# Exercises on a Nanobody Against a Bacterial Response Regulator

The surface covered by this binder is a helix near the start of the target, flanked by a loop and a second helix from near its end. It offers a greasy patch of leucine, isoleucine, proline and phenylalanine, ringed by polar and charged side chains, with several arginines among them. The target is a bacterial response regulator, perhaps one domain of it; the binder is a nanobody, which grips with three loops, CDR1 to CDR3.

Structures and outcomes alike are computed: a model predicts each complex and ranks it by its own confidence in the interface, and nothing here has been measured.

Target sequence: MSSRILVVDDEPLILSSIERALERVGYDVVTVSDRKGFFSAMDGGGFSLVILDLHLNDLSMEEIISATKEKSPEAGFLVISGSDSVDDLPYIQKPFMIKELRARVKEILNERS

Starting nanobody: QVQLVESGGGLVQAGGSLRLSCAASGRTSSIDFFGWFRQAPGKERESVAAIDWIKGSTHYADSVKGRFTISRDNSKNTVYLQMNSLKPEDTAVYYCAAAEEFAFVSAKNYDYWGQGTQVTVSS

Predicted starting complex, target first:
């Protein structure tokens, strides 16, 4: 059973990069770039991890967390940040290397299994 | 091994246009992303534009949005940077770069680099 990961970011190049990096190591990846896409994908549920690098004004981190806890309650979170840590959530700081992303994702998923 | 060769640089007056080309050769089938970077004297190399070679998705630095366009020609293994409405602050050496797996905006994420082509914008 492969882990299903949702990636939320408004930058298409970042979405492509993360999707490809994680699919190549066996994850099932869904990418969304806006509010409509996020709620549509989350309505189906079944995610093990939600990765956030959100610059959209129409979708807040609190909304993402709340909807995820309702529809995919077992999902963990990973925040991609250009700054220091984000309150109480695991994060990865930009810029990062592909091996850092893969290692952090594996760590979070193993902690929750 | 991948080789990248830039061309199209030169001297242009402010408000003018230039088109840079980056011809890729060698084992190019492993390349997923191409980017343009620039470096002005005394400054760090900075991202200008990037393209997902497979999907065509693009990214631009804020300072060039609406003025520069990155594009590709798959039949020629060539990436272009169309630079319009040039300003003196665009003066720099422009580098083409390529990445096998991951193209975040940092130069650290790019595996192969060209020699660079000078662009000089006079006022």
């Amino acid at each position: 059973m492969s882990s299903r990961i949702l990636v939320v970011d408004d930058e298409p190049l970042i979405l492509s990069s993360i999707e490809r990096a994680l699919e190549r190591v066996g994850y099932d990846v869904v990418t969304v770039s806006d509010r409509k896409g996020f709620f549509s994908a989350m309505d189906g549920g079944g995610f093990s991890l939600v990765i956030l690098d959100l610059h959209l004004n129409d979708l807040s981190m609190e909304e993402i967390i709340s909807a995820t806890k309702e529809k995919s309650p077992e999902a963990g979170f990973l925040v991609i940040s250009g700054s220091d840590s984000v309150d109480d959530l695991p994060y990865i700081q930009k810029p990062f290397m592909i091996k850092e992303l893969r290692a952090r994702v594996k760590e979070i998923l193993n902690e929750r299994s | 091994q991948v080789q990248l060769v830039e061309s199209g640089g030169g001297l242009v007056q402010a408000g003018g246009s230039l088109r840079l080309s980056c011809a890729a050769s060698g084992r190019t089938s492993s390349i997923d992303f191409f980017g343009w970077f620039r470096q002005a004297p005394g400054k760090e190399r900075e991202s200008v534009a990037a393209i997902d070679w497979i999907k065509g998705s693009t990214h631009y630095a804020d300072s060039v949005k609406g003025r520069f366009t990155i594009s590709r020609d798959n039949s020629k293994n060539t990436v272009y940077l169309q630079m319009n409405s040039l300003k003196p602050e665009d003066t720099a050496v422009y580098y083409c770069a390529a990445a096998e797996e991951f193209a975040f905006v940092s130069a650290k994420n790019y595996d192969y680099w060209g020699q660079g082509t000078q662009v000089t914008v006079s006022s």

Residues are numbered sequentially along each chain. In the starting model, the binder's Asp32 (CDR1) and Asp52 (CDR2) form salt bridges with target arginines, while Phe102 and Phe104 (CDR3) cover greasy residues. Each exercise changes the reference, meaning the best design so far. Try to guess each outcome before reading on.

## p.Asp52Glu/p.Phe104Trp

In the reference, Asp52 hydrogen-bonds to the target's Ser16 and forms a salt bridge with Arg20. Phe104 lies against Ile14, Lys94 and Pro95. Glutamate keeps the charge on a longer arm; tryptophan is a larger aromatic. Does the mutant gain?

Result: It scores far below the reference, which stands. The model settles on no reliable placement for either new side chain, so no contacts can be read. Added length or bulk may fit poorly, but the pair doesn't show which replacement matters more.

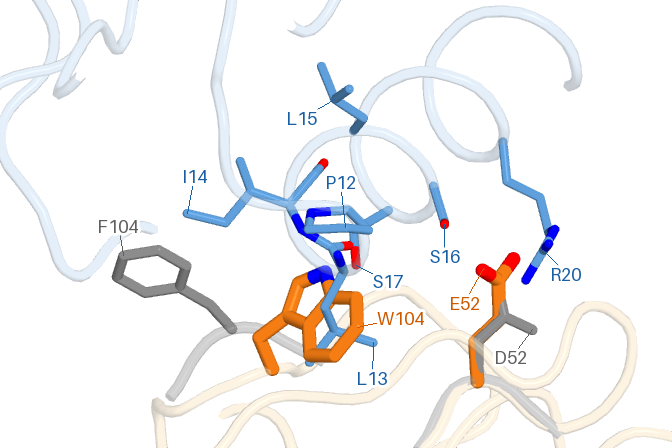
Close-up of p.Asp52Glu/p.Phe104Trp laid onto the earlier design's pose, near target residues Leu13, Ile14, Ser16 and Arg20; old side chains are gray, new ones orange and the target's blue. The close-ups each come from a single predicted structure, whose polar contacts are dashed; the text goes by what most predictions agree on, which may be fewer bonds.

## p.Asp52Arg/p.Lys108Leu

Asp52 again starts with its hydrogen bond to Ser16 and salt bridge to Arg20. Lys108, in CDR3, makes only slight contact with the target's Met97. What happens when the acid becomes a base and the lysine becomes greasy?

Result: Predicted binding is greatly reduced, and the reference is kept. Neither new residue is placed with confidence. A likely factor is charge: an arginine at 52 would face the target's Arg20 with like charge instead of opposite.

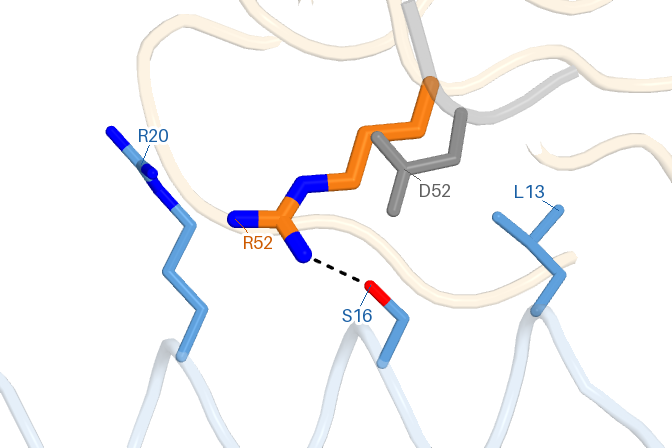
Close-up of p.Asp52Arg, with target residues Leu13, Ser16 and Arg20.

## p.Phe102Ile/p.Phe104Ile

Both replacements are in CDR3. Phe102 touches the target's Ser17, Phe96 and Ile98; Phe104 touches Ile14, Lys94 and Pro95. Can two smaller, branched greasy side chains do the work of two aromatic rings?

Result: The mutant ranks lower, and neither change is kept. Its contacts can't be read reliably. Lost aromatic surface is one possible reason, though the result speaks only for the two isoleucines together.

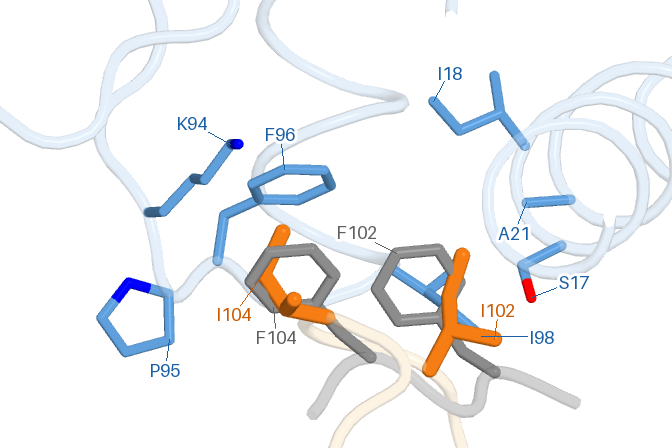
Close-up of p.Phe102Ile/p.Phe104Ile, with target residues Ser17, Pro95, Phe96 and Ile98.

## p.Asp32Ser/p.Ser106Gly

Asp32 forms salt bridges with the target's Arg20 and Arg24. Ser106, in CDR3, rests against Pro95. Serine at 32 is polar but uncharged, and glycine at 106 has no side chain. How does the mutant fare?

Result: It is expected to reduce affinity, so the reference remains. The model gives no dependable position for either residue. The missing negative charge beside two arginines is the plainer suspect, but the glycine may contribute.

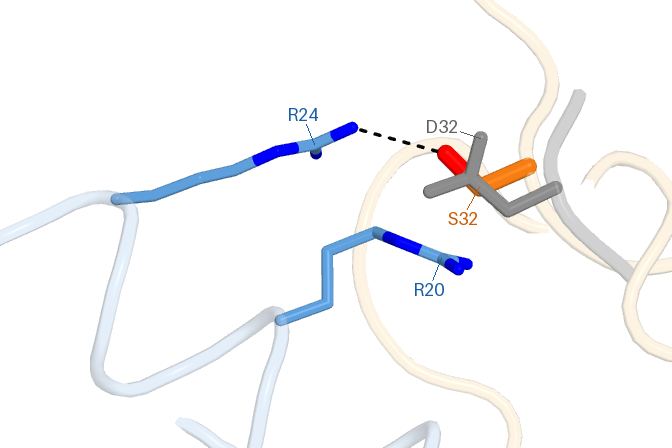
Close-up of p.Asp32Ser, with target residues Arg20 and Arg24.

## p.Asp32Glu/p.Ser57Tyr

Asp32 still pairs with Arg20 and Arg24. Ser57, in CDR2, touches only the target's Pro12. Glutamate preserves the charge with a longer side chain, and tyrosine brings a large aromatic ring. Is this a better pair?

Result: Yes, predicted binding is improved, and both replacements carry forward into a new reference. Glu32 keeps both salt bridges, while Tyr57 reaches Pro12, Leu13 and Ser16. Phe33 loses its contact with Leu13. The wider contact of the tyrosine probably helps, although the two changes are not separated.

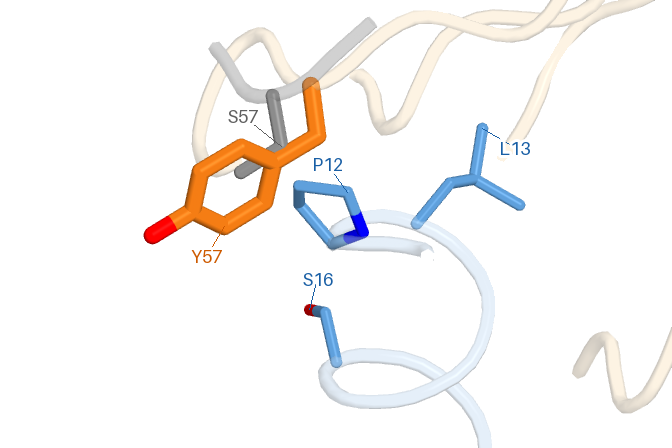
Close-up of p.Ser57Tyr, with target residues Pro12, Leu13 and Ser16.

## p.Glu32Arg/p.Asp52Glu

Glu32 now holds the salt bridges to Arg20 and Arg24, and Asp52 holds Ser16 and Arg20. One replacement reverses a charge; the other lengthens an acid. What should follow?

Result: The mutant is predicted to diminish binding severely, and the reference is unchanged. No trustworthy contacts emerge for either residue. Arginine at 32 would put like charges together, a probable cost, while the share due to Glu52 stays unknown.

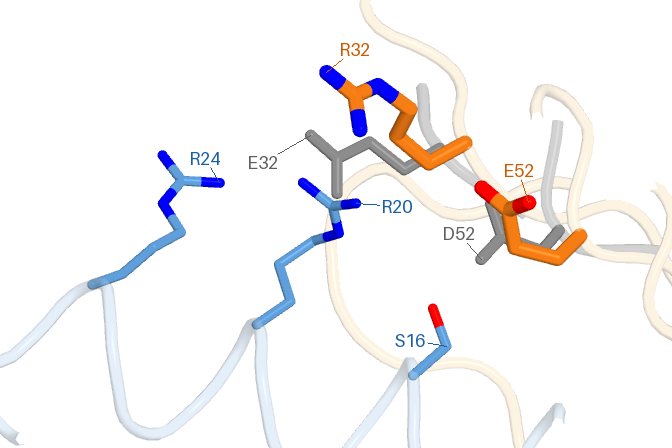
Close-up of p.Glu32Arg/p.Asp52Glu, with target residues Ser16, Arg20 and Arg24.

## p.Phe33His/p.Phe102Tyr

Phe33, in CDR1, lies on the target's Ser17 and Arg20; Phe102 meets Ser17. Both replacements keep a ring but make it more polar. Is a ring enough?

Result: It ranks far lower, and neither change is adopted. Both new side chains lack a confident placement. Added polarity may suit this partly greasy surface badly, but the contacts do not explain the size of the drop.

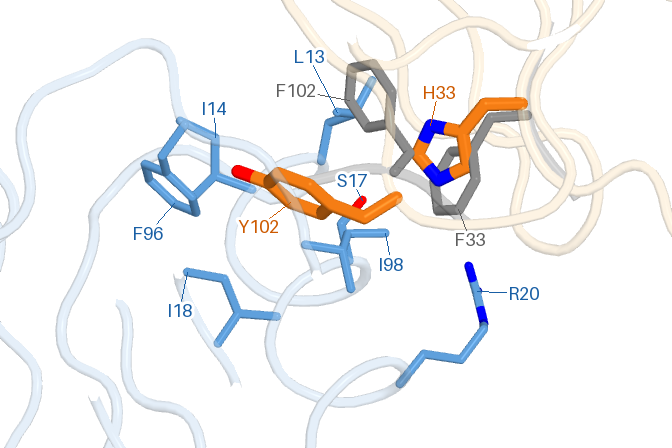
Close-up of p.Phe33His/p.Phe102Tyr, with target residues Leu13, Ser17, Arg20 and Phe96.

## p.Asp52Ser/p.Phe102Asp

Asp52 bonds to Ser16 and Arg20, and Phe102 touches Ser17. Here the charge leaves position 52 and a new one appears at 102. Does moving the acid work?

Result: The mutant scores far below the reference, which stays in place. Where the new residues sit is too uncertain to describe. Serine cannot supply the charge that pairs with Arg20, and an aspartate at 102 swaps a greasy group for a charged one; either could hurt.

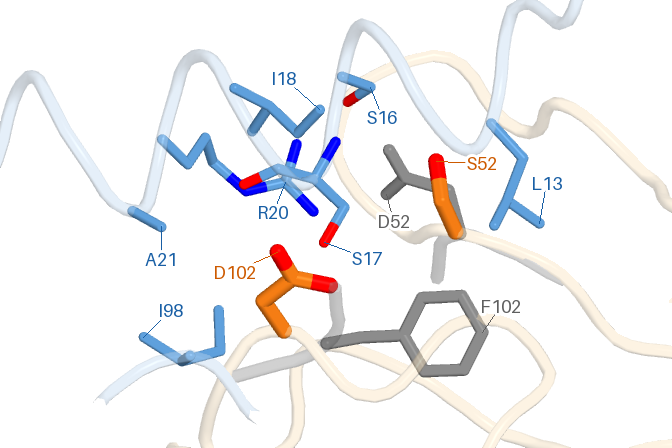
Close-up of p.Asp52Ser/p.Phe102Asp laid onto the earlier design's pose, with target residues Ser16, Ser17, Arg20 and Ile98.

## p.Lys55Arg/p.Asn109Gln

Lys55, in CDR2, has only faint contact with the target's Ser16, Glu19 and Arg20. Asn109, in CDR3, uses its side chain to hydrogen-bond the backbone of Phe96. Both replacements preserve the general chemistry. Do they change anything?

Result: The mutant is expected to enhance affinity, and both replacements join the reference. Arg55 hydrogen-bonds to Ser16 and forms a salt bridge with Glu19, despite the like charge of nearby Arg20. Gln109 keeps the bond to Phe96. Phe104 gains Leu13 but loses Lys94, and Phe33 loses Arg20. The firmer contacts of Arg55 are a reasonable explanation, though not an isolated one.

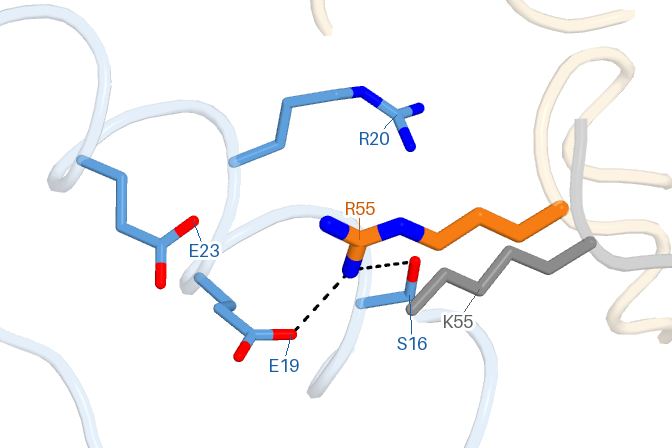
Close-up of p.Lys55Arg, with target residues Ser16, Glu19 and Arg20.

## p.Glu32Asn/p.Phe104Tyr

Glu32 has its salt bridges to Arg20 and Arg24. Phe104 now touches Glu11, Leu13 and Ile14. Asparagine removes the charge; tyrosine adds a hydroxyl to the ring. Can a new polar contact compensate?

Result: Predicted binding is much reduced, so the reference holds. Tyr104 does hydrogen-bond to Glu11 and keeps Leu13 and Ile14, but Asn32 merely rests on Arg20. Glu101 picks up a salt bridge with Arg24, and Ile54 lets go of Arg20. Loss of the charge at 32 is the likeliest reason.

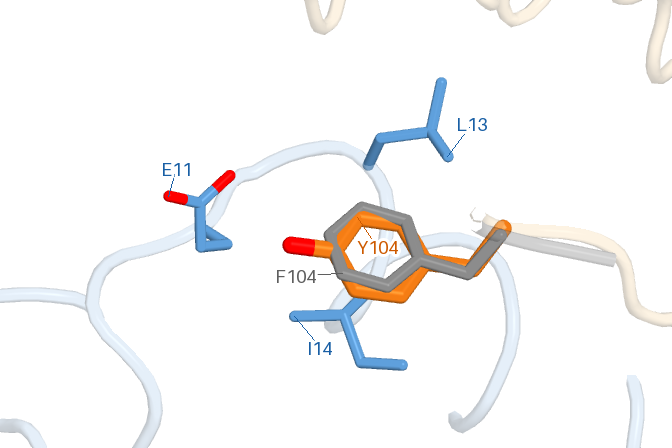
Close-up of p.Phe104Tyr, with target residues Glu11, Leu13 and Ile14.

## p.Thr58Met/p.Glu101Phe

Thr58, in CDR2, only grazes the target's Leu13. Glu101, in CDR3, lies on Ile98 and forms a salt bridge with Arg102. Both replacements are larger and greasier. Is more greasy surface an advantage?

Result: It ranks far below the reference, and neither replacement is retained. The model cannot place them reliably. Phenylalanine cannot form the salt bridge to Arg102, which may account for part of the loss.

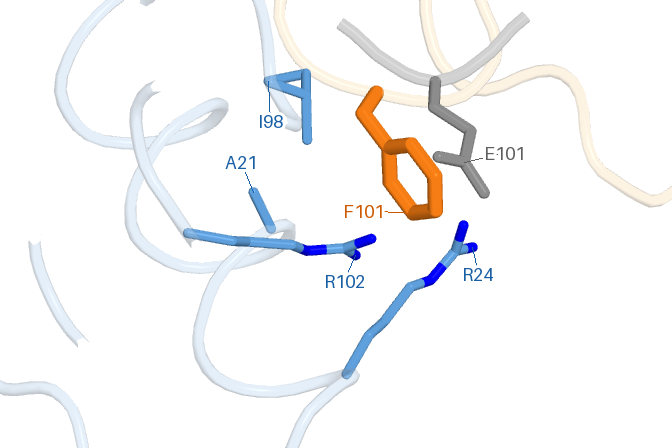
Close-up of p.Glu101Phe, with target residues Arg24, Ile98 and Arg102.

## p.Asp52Tyr/p.Gln109Val

Asp52 is bonded to Ser16 and Arg20, and the side chain of Gln109 to the backbone of Phe96. Tyrosine is bulky and uncharged; valine cannot hydrogen-bond through its side chain. Which way does the ranking move?

Result: Sharply down, and the reference survives. Neither new residue has a settled position. Both changes remove polar abilities that the old side chains were using, a plausible cause that cannot be divided between them.

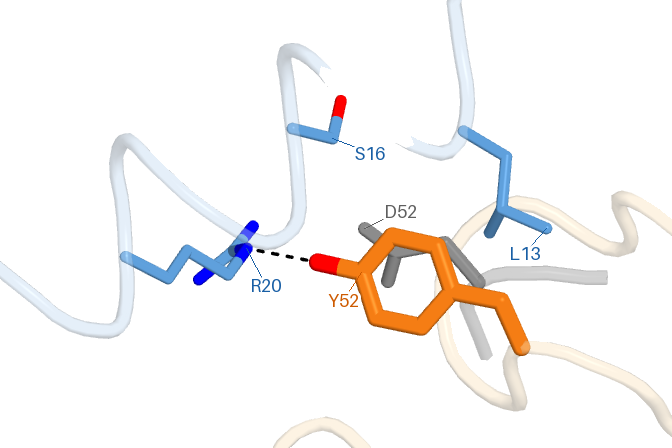
Close-up of p.Asp52Tyr, with target residues Leu13, Ser16 and Arg20.

## p.Glu32Tyr/p.Phe104Tyr

Glu32 bridges Arg20 and Arg24; Phe104 touches Glu11, Leu13 and Ile14. This time position 32 receives an aromatic ring with a hydroxyl. Could that replace the acid?

Result: The mutant is predicted to diminish binding by a wide margin, and the reference stays. Tyr32 lies on Arg20 and hydrogen-bonds to it, and Tyr104 retains Leu13 and Ile14. Glu101 gains Arg24, but Arg55 loses its bond to Ser16 and His59 loses one to Glu11. As a neutral residue, Tyr32 probably substitutes poorly for a negative charge.

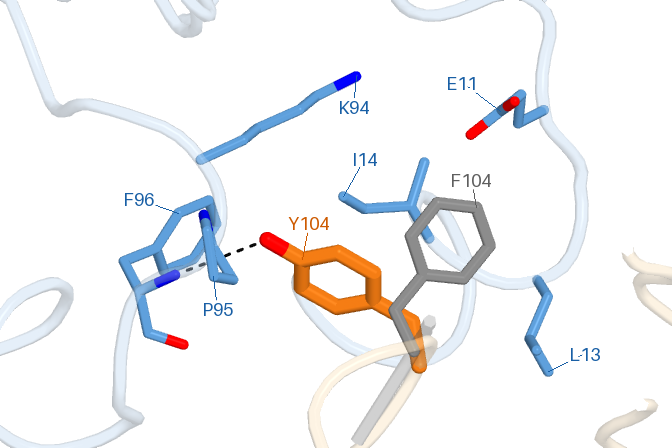
Close-up of p.Phe104Tyr, with target residues Glu11, Leu13, Ile14 and Phe96.

## p.Phe33Glu/p.Phe102Leu

Phe33 touches Ser17. Phe102 covers Ser17, Ile18, Phe96, Met97 and Ile98. One aromatic becomes an acid, the other a smaller greasy residue. What is the net effect?

Result: The mutant scores below the reference, and neither change goes forward. Glu33 has only marginal contact with Leu13 and Ser17. Leu102 meets Ser17, Arg20, Ala21 and Ile98, but no longer Phe96 or Met97. Asp52 also loses Ser16, and Glu101 loses Arg102. Charge in place of a greasy ring at 33 may contribute.

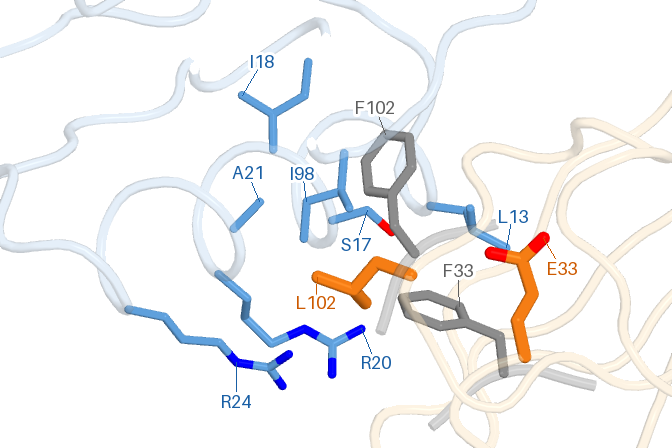
Close-up of p.Phe33Glu/p.Phe102Leu, with target residues Leu13, Ser17, Arg20 and Ile98.

## p.Arg55Tyr/p.Phe102Val

Arg55 hydrogen-bonds to Ser16 and pairs with Glu19, near the like-charged Arg20. Phe102 has the same broad contacts as in the previous exercise. Does the pair hold up?

Result: It is expected to reduce affinity strongly, so the reference is retained. Tyr55 rests on Arg20 alone, and Val102 touches Ser17, Arg20 and Ile98. Lys108 and Gln109 gain Met97, while Glu101 loses Ile98. Tyrosine lacks the positive charge that paired with Glu19, a likely part of the loss.

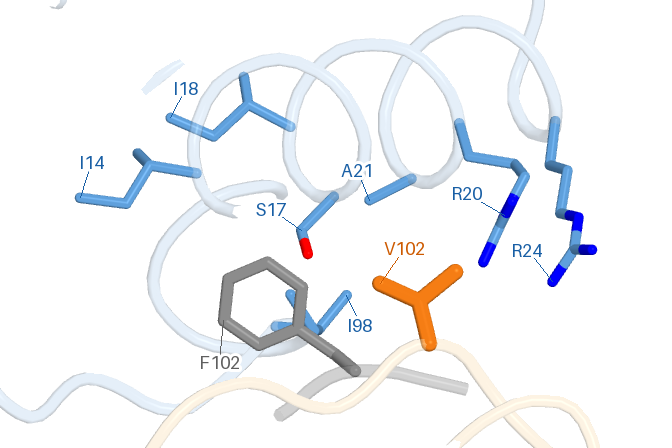
Close-up of p.Phe102Val, with target residues Ser17, Ile18, Arg20 and Ile98.

## p.Phe102Ile/p.Phe104Ser

Phe102 covers Ser17, Ile18, Phe96, Met97 and Ile98; Phe104 touches Glu11, Leu13 and Ile14. Isoleucine returns at 102, now beside a small polar serine. Can CDR3 give up both rings?

Result: The mutant ranks far higher, and both replacements enter the reference. Ile102 reaches Leu13 and Ile14, and its backbone hydrogen-bonds to Ser17. Ser104 has only light contact with Ile14. Glu101 gains a salt bridge with Arg24, and Ala103 meets Phe96. The small serine may leave room for Ile102 to take over the greasy contacts, but only the pair is tested.

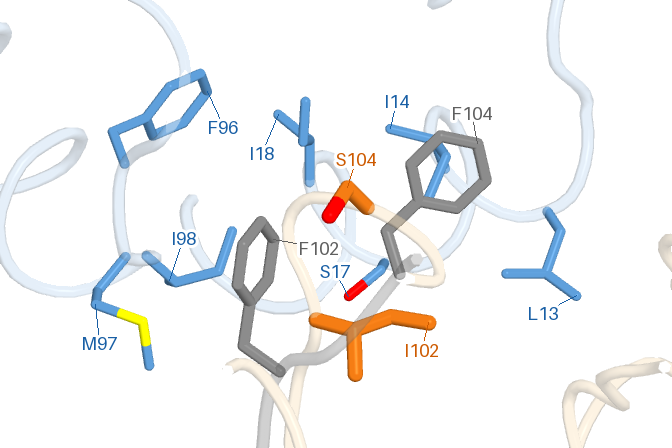
Close-up of p.Phe102Ile/p.Phe104Ser, with target residues Leu13, Ile14, Ser17 and Phe96.

## p.Arg55Val/p.Tyr57Leu

Arg55 holds Ser16 and Glu19 and also lies on Arg20. Tyr57 covers Pro12, Leu13 and Ser16. Both replacements are smaller and greasy. Is the CDR2 edge sensitive to this?

Result: Predicted binding falls steeply, and the reference is preserved. Val55 has little more than a brush with Arg20, and Leu57 keeps only Pro12. Glu101 loses both of its arginine partners, and Ile102 trades Leu13 for Ser17 and Phe96. Valine cannot offer the charge or hydrogen bond that arginine did, which probably matters.

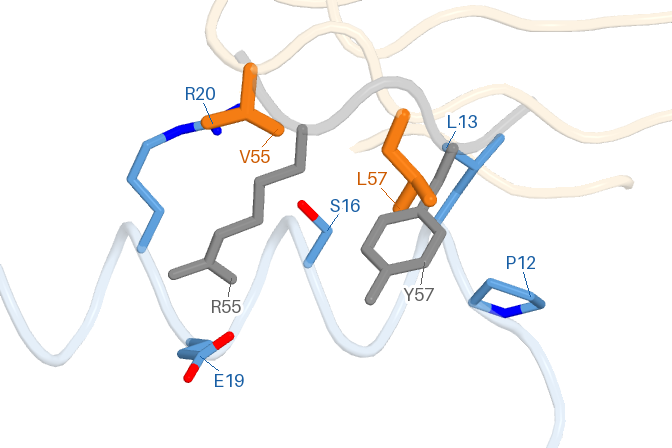
Close-up of p.Arg55Val/p.Tyr57Leu, with target residues Pro12, Ser16, Glu19 and Arg20.

## p.Glu100Arg/p.Ser104Phe

Glu100, in CDR3, forms a salt bridge with Arg24. Ser104 has its slight contact with Ile14. One replacement reverses a charge; the other restores a phenylalanine. Does the ring help now?

Result: The mutant scores far below the reference, which is unchanged. Phe104 gains Ile14, Lys94 and Pro95, yet Arg100 has no steady contact with the target, and Ile102 loses Ile14. Like charge between Arg100 and Arg24 is a probable cause.

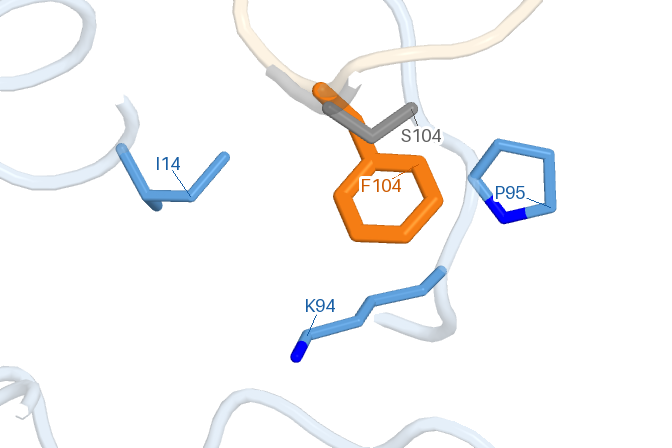
Close-up of p.Ser104Phe, with target residues Ile14, Lys94 and Pro95.

## The final design

The best design overall is the reference built from p.Asp32Glu/p.Ser57Tyr, p.Lys55Arg/p.Asn109Gln and p.Phe102Ile/p.Phe104Ser. It ranks far above the starting nanobody.

Final nanobody: QVQLVESGGGLVQAGGSLRLSCAASGRTSSIEFFGWFRQAPGKERESVAAIDWIRGYTHYADSVKGRFTISRDNSKNTVYLQMNSLKPEDTAVYYCAAAEEIASVSAKQYDYWGQGTQVTVSS

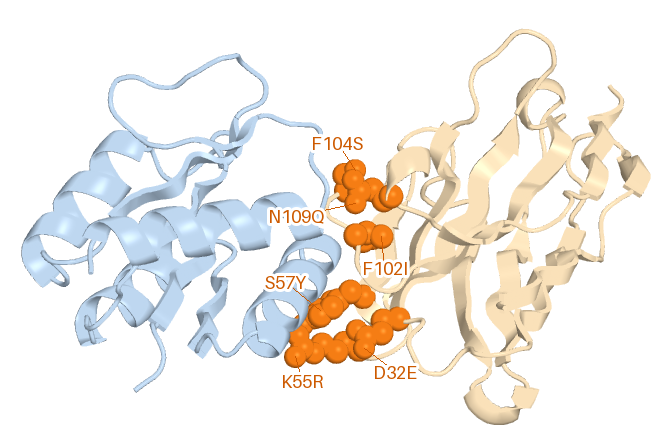
The whole final complex, with the target pale blue, the binder pale orange and the side chains that differ from the start shown as orange spheres.

## What this target wants from a binder

The predictions favor acids facing the target's arginines. At 32, glutamate serves well, while serine, asparagine, tyrosine and arginine all appear in losing pairs. At 52, aspartate is best kept: even glutamate does poorly in both of its trials. Glu100 and Glu101 also pair with arginines, and the one replacement tried at each coincides with a large loss.

On the CDR2 edge, arginine at 55 suits Ser16 and Glu19, and tyrosine at 57 covers Pro12, Leu13 and Ser16. At 109, a side chain able to hydrogen-bond the backbone of Phe96 looks preferable to valine.

The greasy patch depends on combinations. Phenylalanine at 33 is worth keeping over histidine or glutamate. At 102, isoleucine is favored with serine at 104, but not with isoleucine there in the starting background. More aromatic surface at 104 is no sure gain: tryptophan, tyrosine and a restored phenylalanine all sit in losing pairs.

What to avoid, then, is positive charge facing Arg20 or Arg24, neutral stand-ins for the key acids, and greasy bulk added for its own sake. Since every trial changes two residues, these lessons are leads for single-replacement tests, not settled rules.